The target is a glutathione S-transferase from Mucorales.

Target sequence: MSNLKLYTFPPSLWASVPRLLIAEKHIKDIEYATIDLSKAENFSPSYLEINPNHTVPALEITDKNGRKTFLDDSIQVCDYLDQVSGEPRLYRADKSADIDAYLNEMHGKADVGNPLFFTSKDDAELAGKKGTIVPFLEGRIEGWRKYKQEAPQHQQLYDQNIQATQAMIDAYTGKADPKNMYETSRQCWAAAEAFMDKSEQILGRSSGEWLFGEYSLADVHLTSYMFRMLLVKKPEEVFEGRPKLKAYYERVQKRSSFAATFS

Starting nanobody, numbered sequentially along the chain: QVQLVESGGGLVQAGGSLRLSCGASGTGFILLNSGWYRQASGKQRELVASITPGGSTNYADSVKGRFTISRDNAKNTVYLQMNSLKPEDTAVYYCKAGIQFFVDVGNYWGQGTQVTVSS

Folding the sequences together gives this model.
């Protein structure tokens, strides 16, 4: 009998995916631990000891003998939770190649939802986002400075993050030229558009209402992905040329799991 | 953007060897703990081997003594040397890497490469 502890941060894109799966499959007896990314708690010395890649979500699995296994990736966390919660399985063996390829692209070259959140594409977007992004980044710098005092063995990691984060703050506040940030934002959006175009095509060929016919892990992950796209871009930018994806998102919003995860 | 690309898969007879490569491309990223996972048809992914930036390794019991993970930090490449292959090693092999890009960190997956071991 295993105990499950999910390390999460409710506003996080990828941390929402296991929470959505938990709601879909009515999984019970999950302990939750919040890792506040706005304070850089994912870089705390204690969290680095158990998750050196400092990611959320992460799942700690403790077996009957007290042996711990740690999964630090949303695909792996969801695969495990789907397996141990039993039927109906959302990882469908008859569609496994399609699901795996889709998720690997989403979590590979299309994994741009966080860069899109933090960057801006032009002066207008920068002006609109400055009041939210700069305080978040300043909170992270404060966290790293605190941890550097507590754990000098991680000094290089903390200094590198402080330097990179200050550079982004400087671009937002006019102390540096934002041109490279704008180029990065544009490239990330192009990658997201290509992935959403692919999702539109897959929906057009589906034998049912979901990506690969019946509801699967691919739909769980895409729901969170689309929630983030609509957080960072207007609906017309997201759905222009993608009417099947628009109708799809309306369908996922009607699932009880959506309200349980994002309300 | 950052991209992971696997290579080196294929068909091999039992007892044979293959070497998989996973190259990380892009700029402005830090490559963290990385590893190889495999997924047989209809099953969940399982860890095969992992390696830290400093070179510390971990292996699944089923591959200890047969497989060797290594990395070349200058080339941002992770390798899996697979010796004494068995039909049970047949799977799609995925590269996974922890990557810090900008102010965020995530786990990135490659597209996978098929390894088929014939009896």
């Amino acid at each position: 009998m295993s105990n499950l502890k999910l390390y999460t941060f409710p506003p996080s894109l990828w941390a929402s995916v296991p929470r959505l799966l938990i709601a879909e499959k009515h999984i019970k007896d999950i302990e939750y631990a919040t890792i506040d990314l706005s304070k850089a708690e994912n870089f705390s010395p204690s969290y680095l000891e158990i998750n050196p890649n400092h990611t959320v979500p992460a799942l700690e699995i403790t077996d009957k003998n007290g042996r711990k296994t740690f999964l630090d990736d949303s695909i792996q966390v969801c695969d495990y939770l789907d397996q141990v919660s039993g039927e109906p399985r959302l990882y469908r063996a008859d569609k496994s190649a399609d699901i795996d390829a889709y998720l690997n692209e989403m979590h590979g070259k299309a994994d741009v939802g966080n860069p899109l959140f933090f960057t801006s594409k032009d002066d207008a977007e920068l002006a609109g986002k400055k009041g939210t992004i700069v305080p978040f980044l300043e909170g992270r710098i404060e966290g790293w400075r605190k941890y550097k005092q507590e754990a000098p063995q991680h000094q290089q990691l903390y200094d590198q993050n402080i330097q990179a984060t200050q550079a982004m703050i400087d671009a937002y506040t006019g102390k540096a030229d934002p041109k490279n940030m704008y180029e990065t934002s544009r490239q990330c959006w192009a990658a997201a558009e290509a992935f959403m175009d692919k999702s539109e095509q897959i929906l057009g060929r589906s034998s049912g209402e979901w990506l690969f016919g019946e509801y699967s892990l691919a739909d769980v992950h895409l729901t969170s992905y689309m929630f983030r796209m609509l957080l960072v871009k207007k609906p017309e930018e997201v759905f222009e040329g993608r009417p099947k994806l628009k109708a799809y998102y309306e369908r996922v919003q009607k699932r009880s799991s959506f309200a349980a995860t994002f309300s | 953007q950052v991209q992971l690309v696997e290579s080196g898969g294929g068909l091999v007879q039992a007892g044979g060897s293959l070497r998989l490569s996973c190259g990380a491309s892009g700029t402005g990223f830090i490559l963290l703990n990385s590893g190889w996972y495999r997924q047989a048809s209809g099953k969940q992914r399982e860890l095969v081997a992992s390696i830290t930036p400093g070179g510390s390794t971990n292996y699944a019991d089923s591959v200890k003594g047969r497989f060797t993970i290594s990395r070349d930090n200058a080339k941002n490449t992770v390798y899996l040397q697979m010796n004494s292959l068995k039909p049970e090693d047949t799977a799609v092999y995925y590269c996974k890497a922890g990557i810090q890009f900008f102010v965020d960190v995530g786990n990135y997956w490659g597209q996978g490469t098929q390894v088929t071991v014939s009896s």

All structures and binding effects here are a prediction model's best guesses, not measurements.

## Step 1: G98E/F102H

Is G98E/F102H predicted to leave binding intact? No, it impairs it severely. In the binder's CDR3, G98 grazes target N53, and F102 rests against target T119, M168 and T184. The variant cannot be placed reliably. A new charge or a more polar ring could be responsible, but the two mutations cannot be separated.

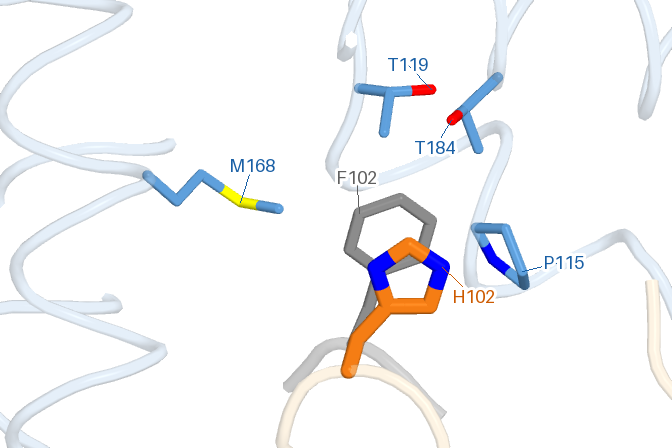
F102H overlaid on the earlier pose near target P115, T119, M168 and T184, with the old side chain gray, the new one orange and the target blue. Each close-up shows one of several predicted models, with close polar atoms joined by dashes; some don't hold up in repeat predictions, and the text doesn't count them.

## Step 2: G106D

What is the expected binding outcome of G106D? Probably much improved binding. The CDR3 glycine only brushes target T55, whereas aspartate lies against target W14 and hydrogen-bonds to it. Binder Y108 also gains a hydrogen bond to the backbone of target D111. These gains apparently outweigh placing a negative charge near D111. This becomes the baseline.

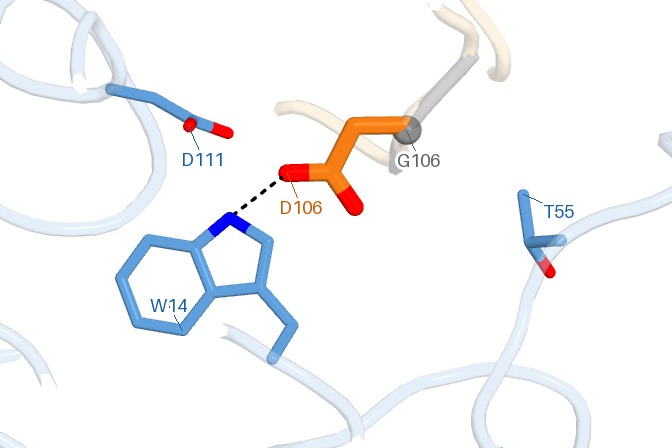
G106D with target W14, T55 and D111.

## Step 3: Q100Y/V105L

Does Q100Y/V105L make the binder stick better in the model? No, it makes binding much worse. In CDR3, Q100 hydrogen-bonds to target N161, while tyrosine finds no lasting partner. Leucine at 105 touches target H54 just as valine does. The contacts cast suspicion on the tyrosine, though neither mutation is tested alone. The baseline stays.

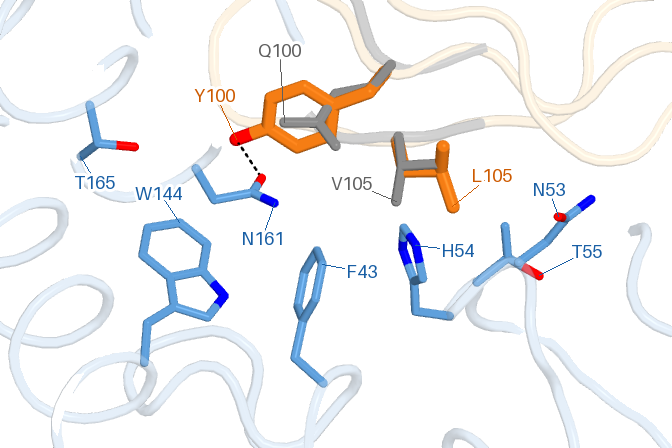
Q100Y/V105L among target residues including H54, T55 and N161.

## Step 4: G28F

Is binding expected to survive G28F intact? No, it suffers badly. G28, in CDR1, has no stable contact with the target. Phenylalanine reaches target N180, but binder L32 loses its contact with target N53. The loop may need glycine's flexibility or small size, and the mutation is dropped.

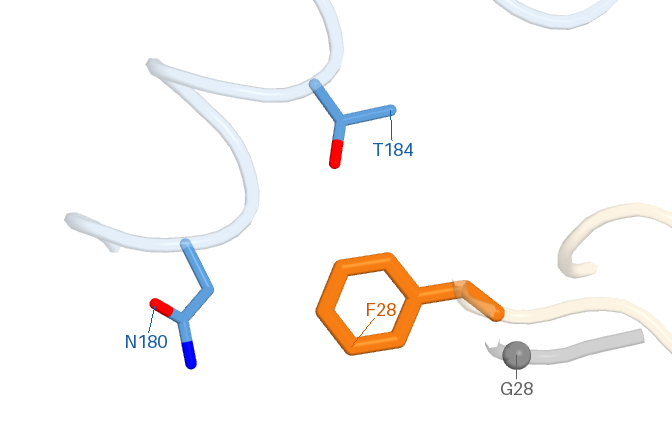
G28F with target N180 and T184.

## Step 5: D104N/N107H

What does the model expect of D104N/N107H? Probably greatly diminished binding. In the baseline's CDR3, D104 hydrogen-bonds to target N114, and N107 bonds to the backbone of target D72 while touching D73. The variant has no dependable pose. Removing the charge, enlarging residue 107, or both could upset this polar fit.

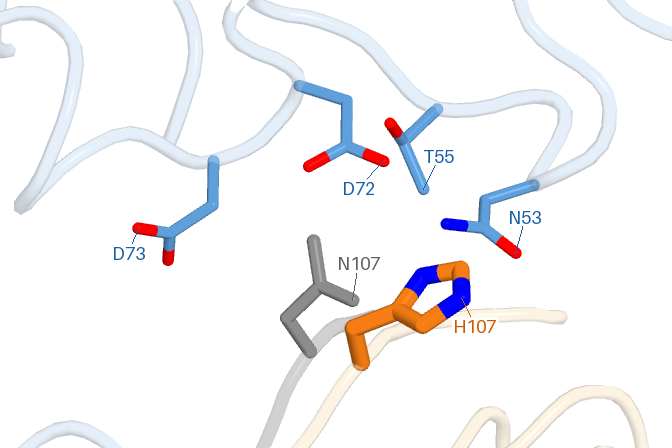
N107H with target N53, T55, D72 and D73.

## Step 6: Q100D

Would Q100D tighten predicted binding? No, it weakens it greatly. The shorter, charged aspartate loses glutamine's hydrogen bond to target N161 and only skims target F43, H54, L157 and N161. Binder V103 also loses its backbone hydrogen bond to target R140 and its contact with T165. The disturbance seems to spread along CDR3, despite some new contacts elsewhere. Q100 stays.

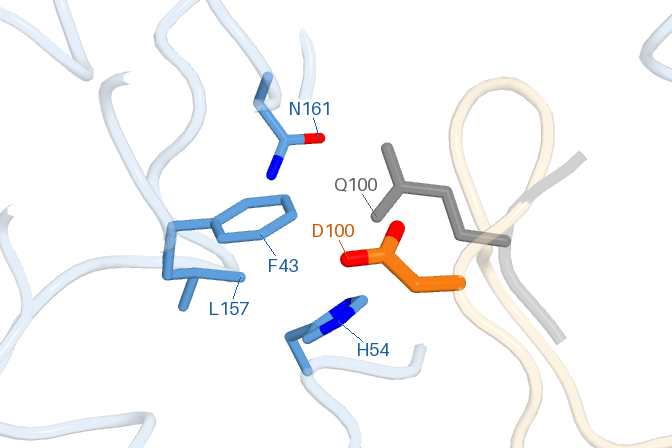
Q100D with target F43, H54, L157 and N161.

## Step 7: Y108G

Does Y108G preserve binding in the prediction? No, it impairs it severely. The CDR3 tyrosine lies against target G108 and D111 and hydrogen-bonds to the D111 backbone. With glycine, the model cannot settle on a pose. Removing the ring plausibly takes away a supporting surface and loosens the loop.

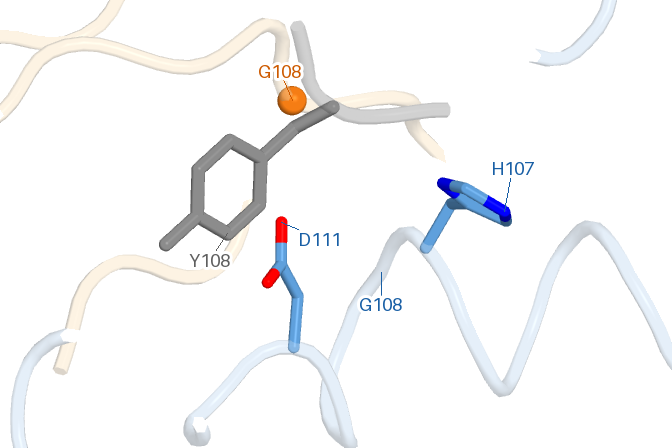
Y108G with target H107, G108 and D111.

## Step 8: V105S

What is the likely effect of V105S? Predicted binding is essentially unchanged. Valine's nonpolar contact with target H54 gives way to a hydrogen bond from serine to the same residue, and minor contacts shift elsewhere. The exchange appears to be even, so the baseline keeps V105.

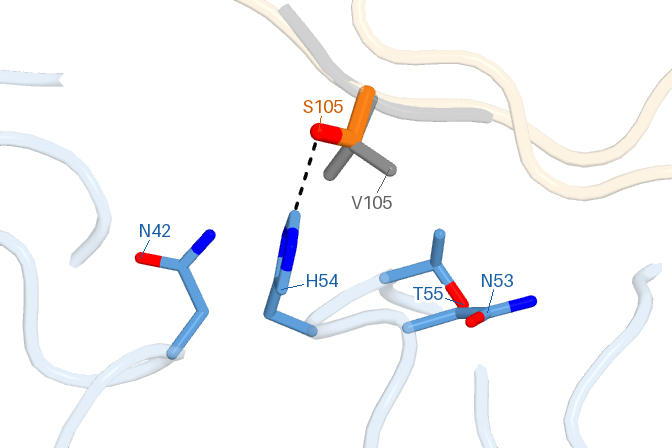
V105S with target N42, N53, H54 and T55.

## Step 9: Y108N

Does Y108N strengthen modelled binding? No, it makes binding worse, though less drastically than glycine does. Asparagine still touches target G108 but loses tyrosine's contact and hydrogen bond with target D111. A small amide seems to replace only part of what the ring supplies, and Y108 is retained.

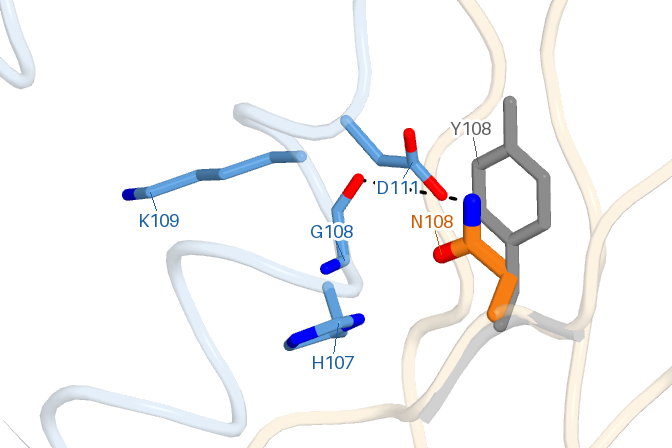
Y108N with target H107, G108, K109 and D111.

## Step 10: Q100R/F102L

Is Q100R/F102L predicted to leave binding intact? Yes, and it improves it. Arginine gives up the hydrogen bond to target N161 and only grazes Q160 and N161. Leucine keeps phenylalanine's contacts with target M168 and T184 and adds P115, while binder D104 gains a salt bridge to target R140.

Neither mutation can take the credit alone. Still, the N161 bond is evidently dispensable here, so its loss may not fully explain steps 3 and 6. Both mutations enter the baseline.

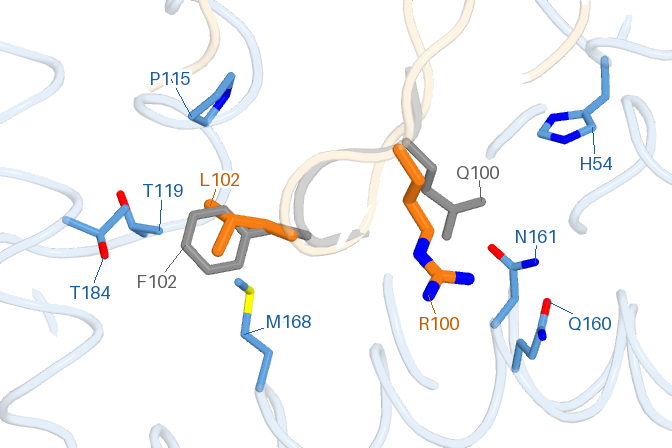
Q100R/F102L among target residues including P115, Q160, N161, M168 and T184.

## Step 11: G28F

What is the expected outcome of G28F on this baseline? Probably much weaker binding. Where glycine makes no lasting contact, the ring just brushes target T184. The binder loses its D104 salt bridge to target R140, along with framework contacts from R45 to target I75 and from W109 to target N104. As in step 4, bulk here seems to disturb the fit elsewhere, and G28 stays.

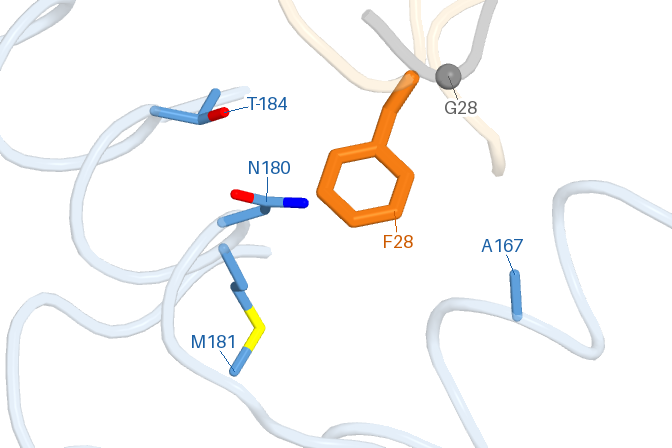
G28F, with the old binder overlaid on the new pose, near target A167, N180, M181 and T184.

## Step 12: G98V

Does G98V make the binder stick better in the model? Yes, it improves binding. Valine sits against target N53, which glycine hardly reaches. Binder N33 switches from a backbone to a side-chain hydrogen bond with N53, and binder F101 gains contact with target C188.

Valine probably fills a gap and may steady CDR3. The improvement comes despite losing the salt bridge to target R140 and binder L102's contact with target P115. G98V joins the baseline.

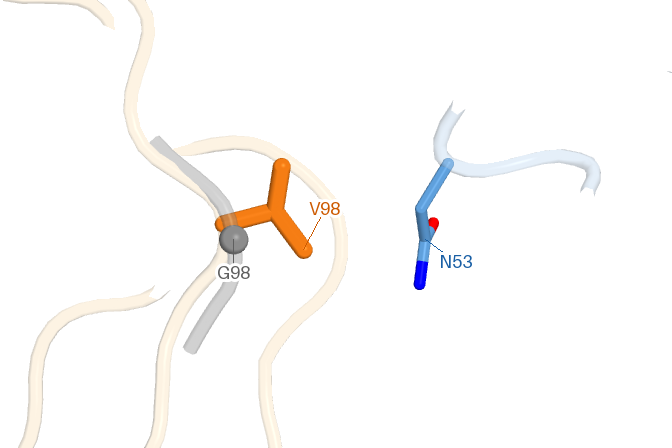
G98V with target N53.

## Step 13: V98I

Is binding expected to hold up with V98I? Yes, it is essentially untouched. Isoleucine meets target N53 as valine does, and its extra carbon finds no new partner. Either branched side chain seems to fill the space, and V98 is kept.

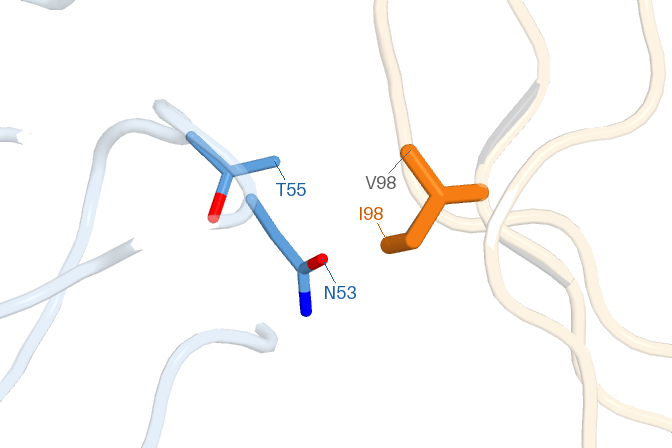
V98I with target N53 and T55.

## Step 14: Y108E

What is the predicted outcome of Y108E? Probably greatly diminished binding. Glutamate still touches target D111 but brings a like charge close to it, and loses tyrosine's hydrogen bond and its contact with target G108. Binder Q1 also lets go of target K109 and A191. Repulsion may contribute, but glycine and asparagine also fare poorly, so the missing tyrosine is the likely common cause. The baseline stays.

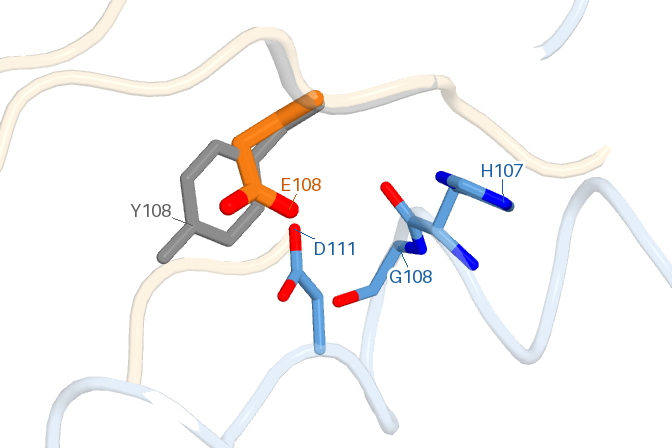
Y108E with target H107, G108 and D111.

## What the predictions favor

The best design carries G98V/Q100R/F102L/G106D and is predicted to bind far better than the start, with a confidently modelled interface.

Final sequence: QVQLVESGGGLVQAGGSLRLSCGASGTGFILLNSGWYRQASGKQRELVASITPGGSTNYADSVKGRFTISRDNAKNTVYLQMNSLKPEDTAVYYCKAVIRFLVDVDNYWGQGTQVTVSS

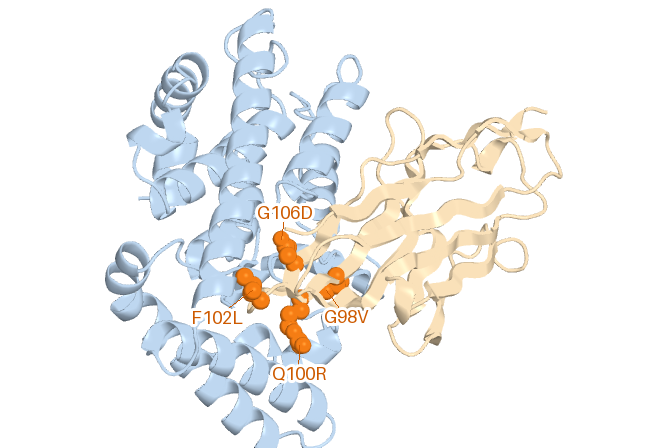
The final complex, with the target pale blue, the binder pale orange and the side chains that differ from the start as orange spheres.

The predictions favor a CDR3 that matches both nonpolar and polar patches. Binder F101, L102 and V103 cover the largely hydrophobic surface around target P115, F118, L137, M168 and T184. Binder D104 and N107 hydrogen-bond to target N114 and to D72 and D73, respectively. Binder K96 forms a salt bridge with target D72, and framework W109 lies against target D73, I75, Q76 and N104. Of these, F101, V103, K96 and W109 are never varied, so their importance rests on contacts alone.

The clearest preferences on the binder are aspartate at 106 facing target W14, valine or isoleucine at 98 against target N53, and tyrosine at 108 beside target G108 and D111. Position 105 accepts valine or serine, and R100 and L102 are favored as a pair.

The predictions argue against phenylalanine at 28, aspartate at 100, and glycine, asparagine or glutamate at 108. They also disfavor G98E/F102H, Q100Y/V105L and D104N/N107H, without showing which member of each pair is responsible.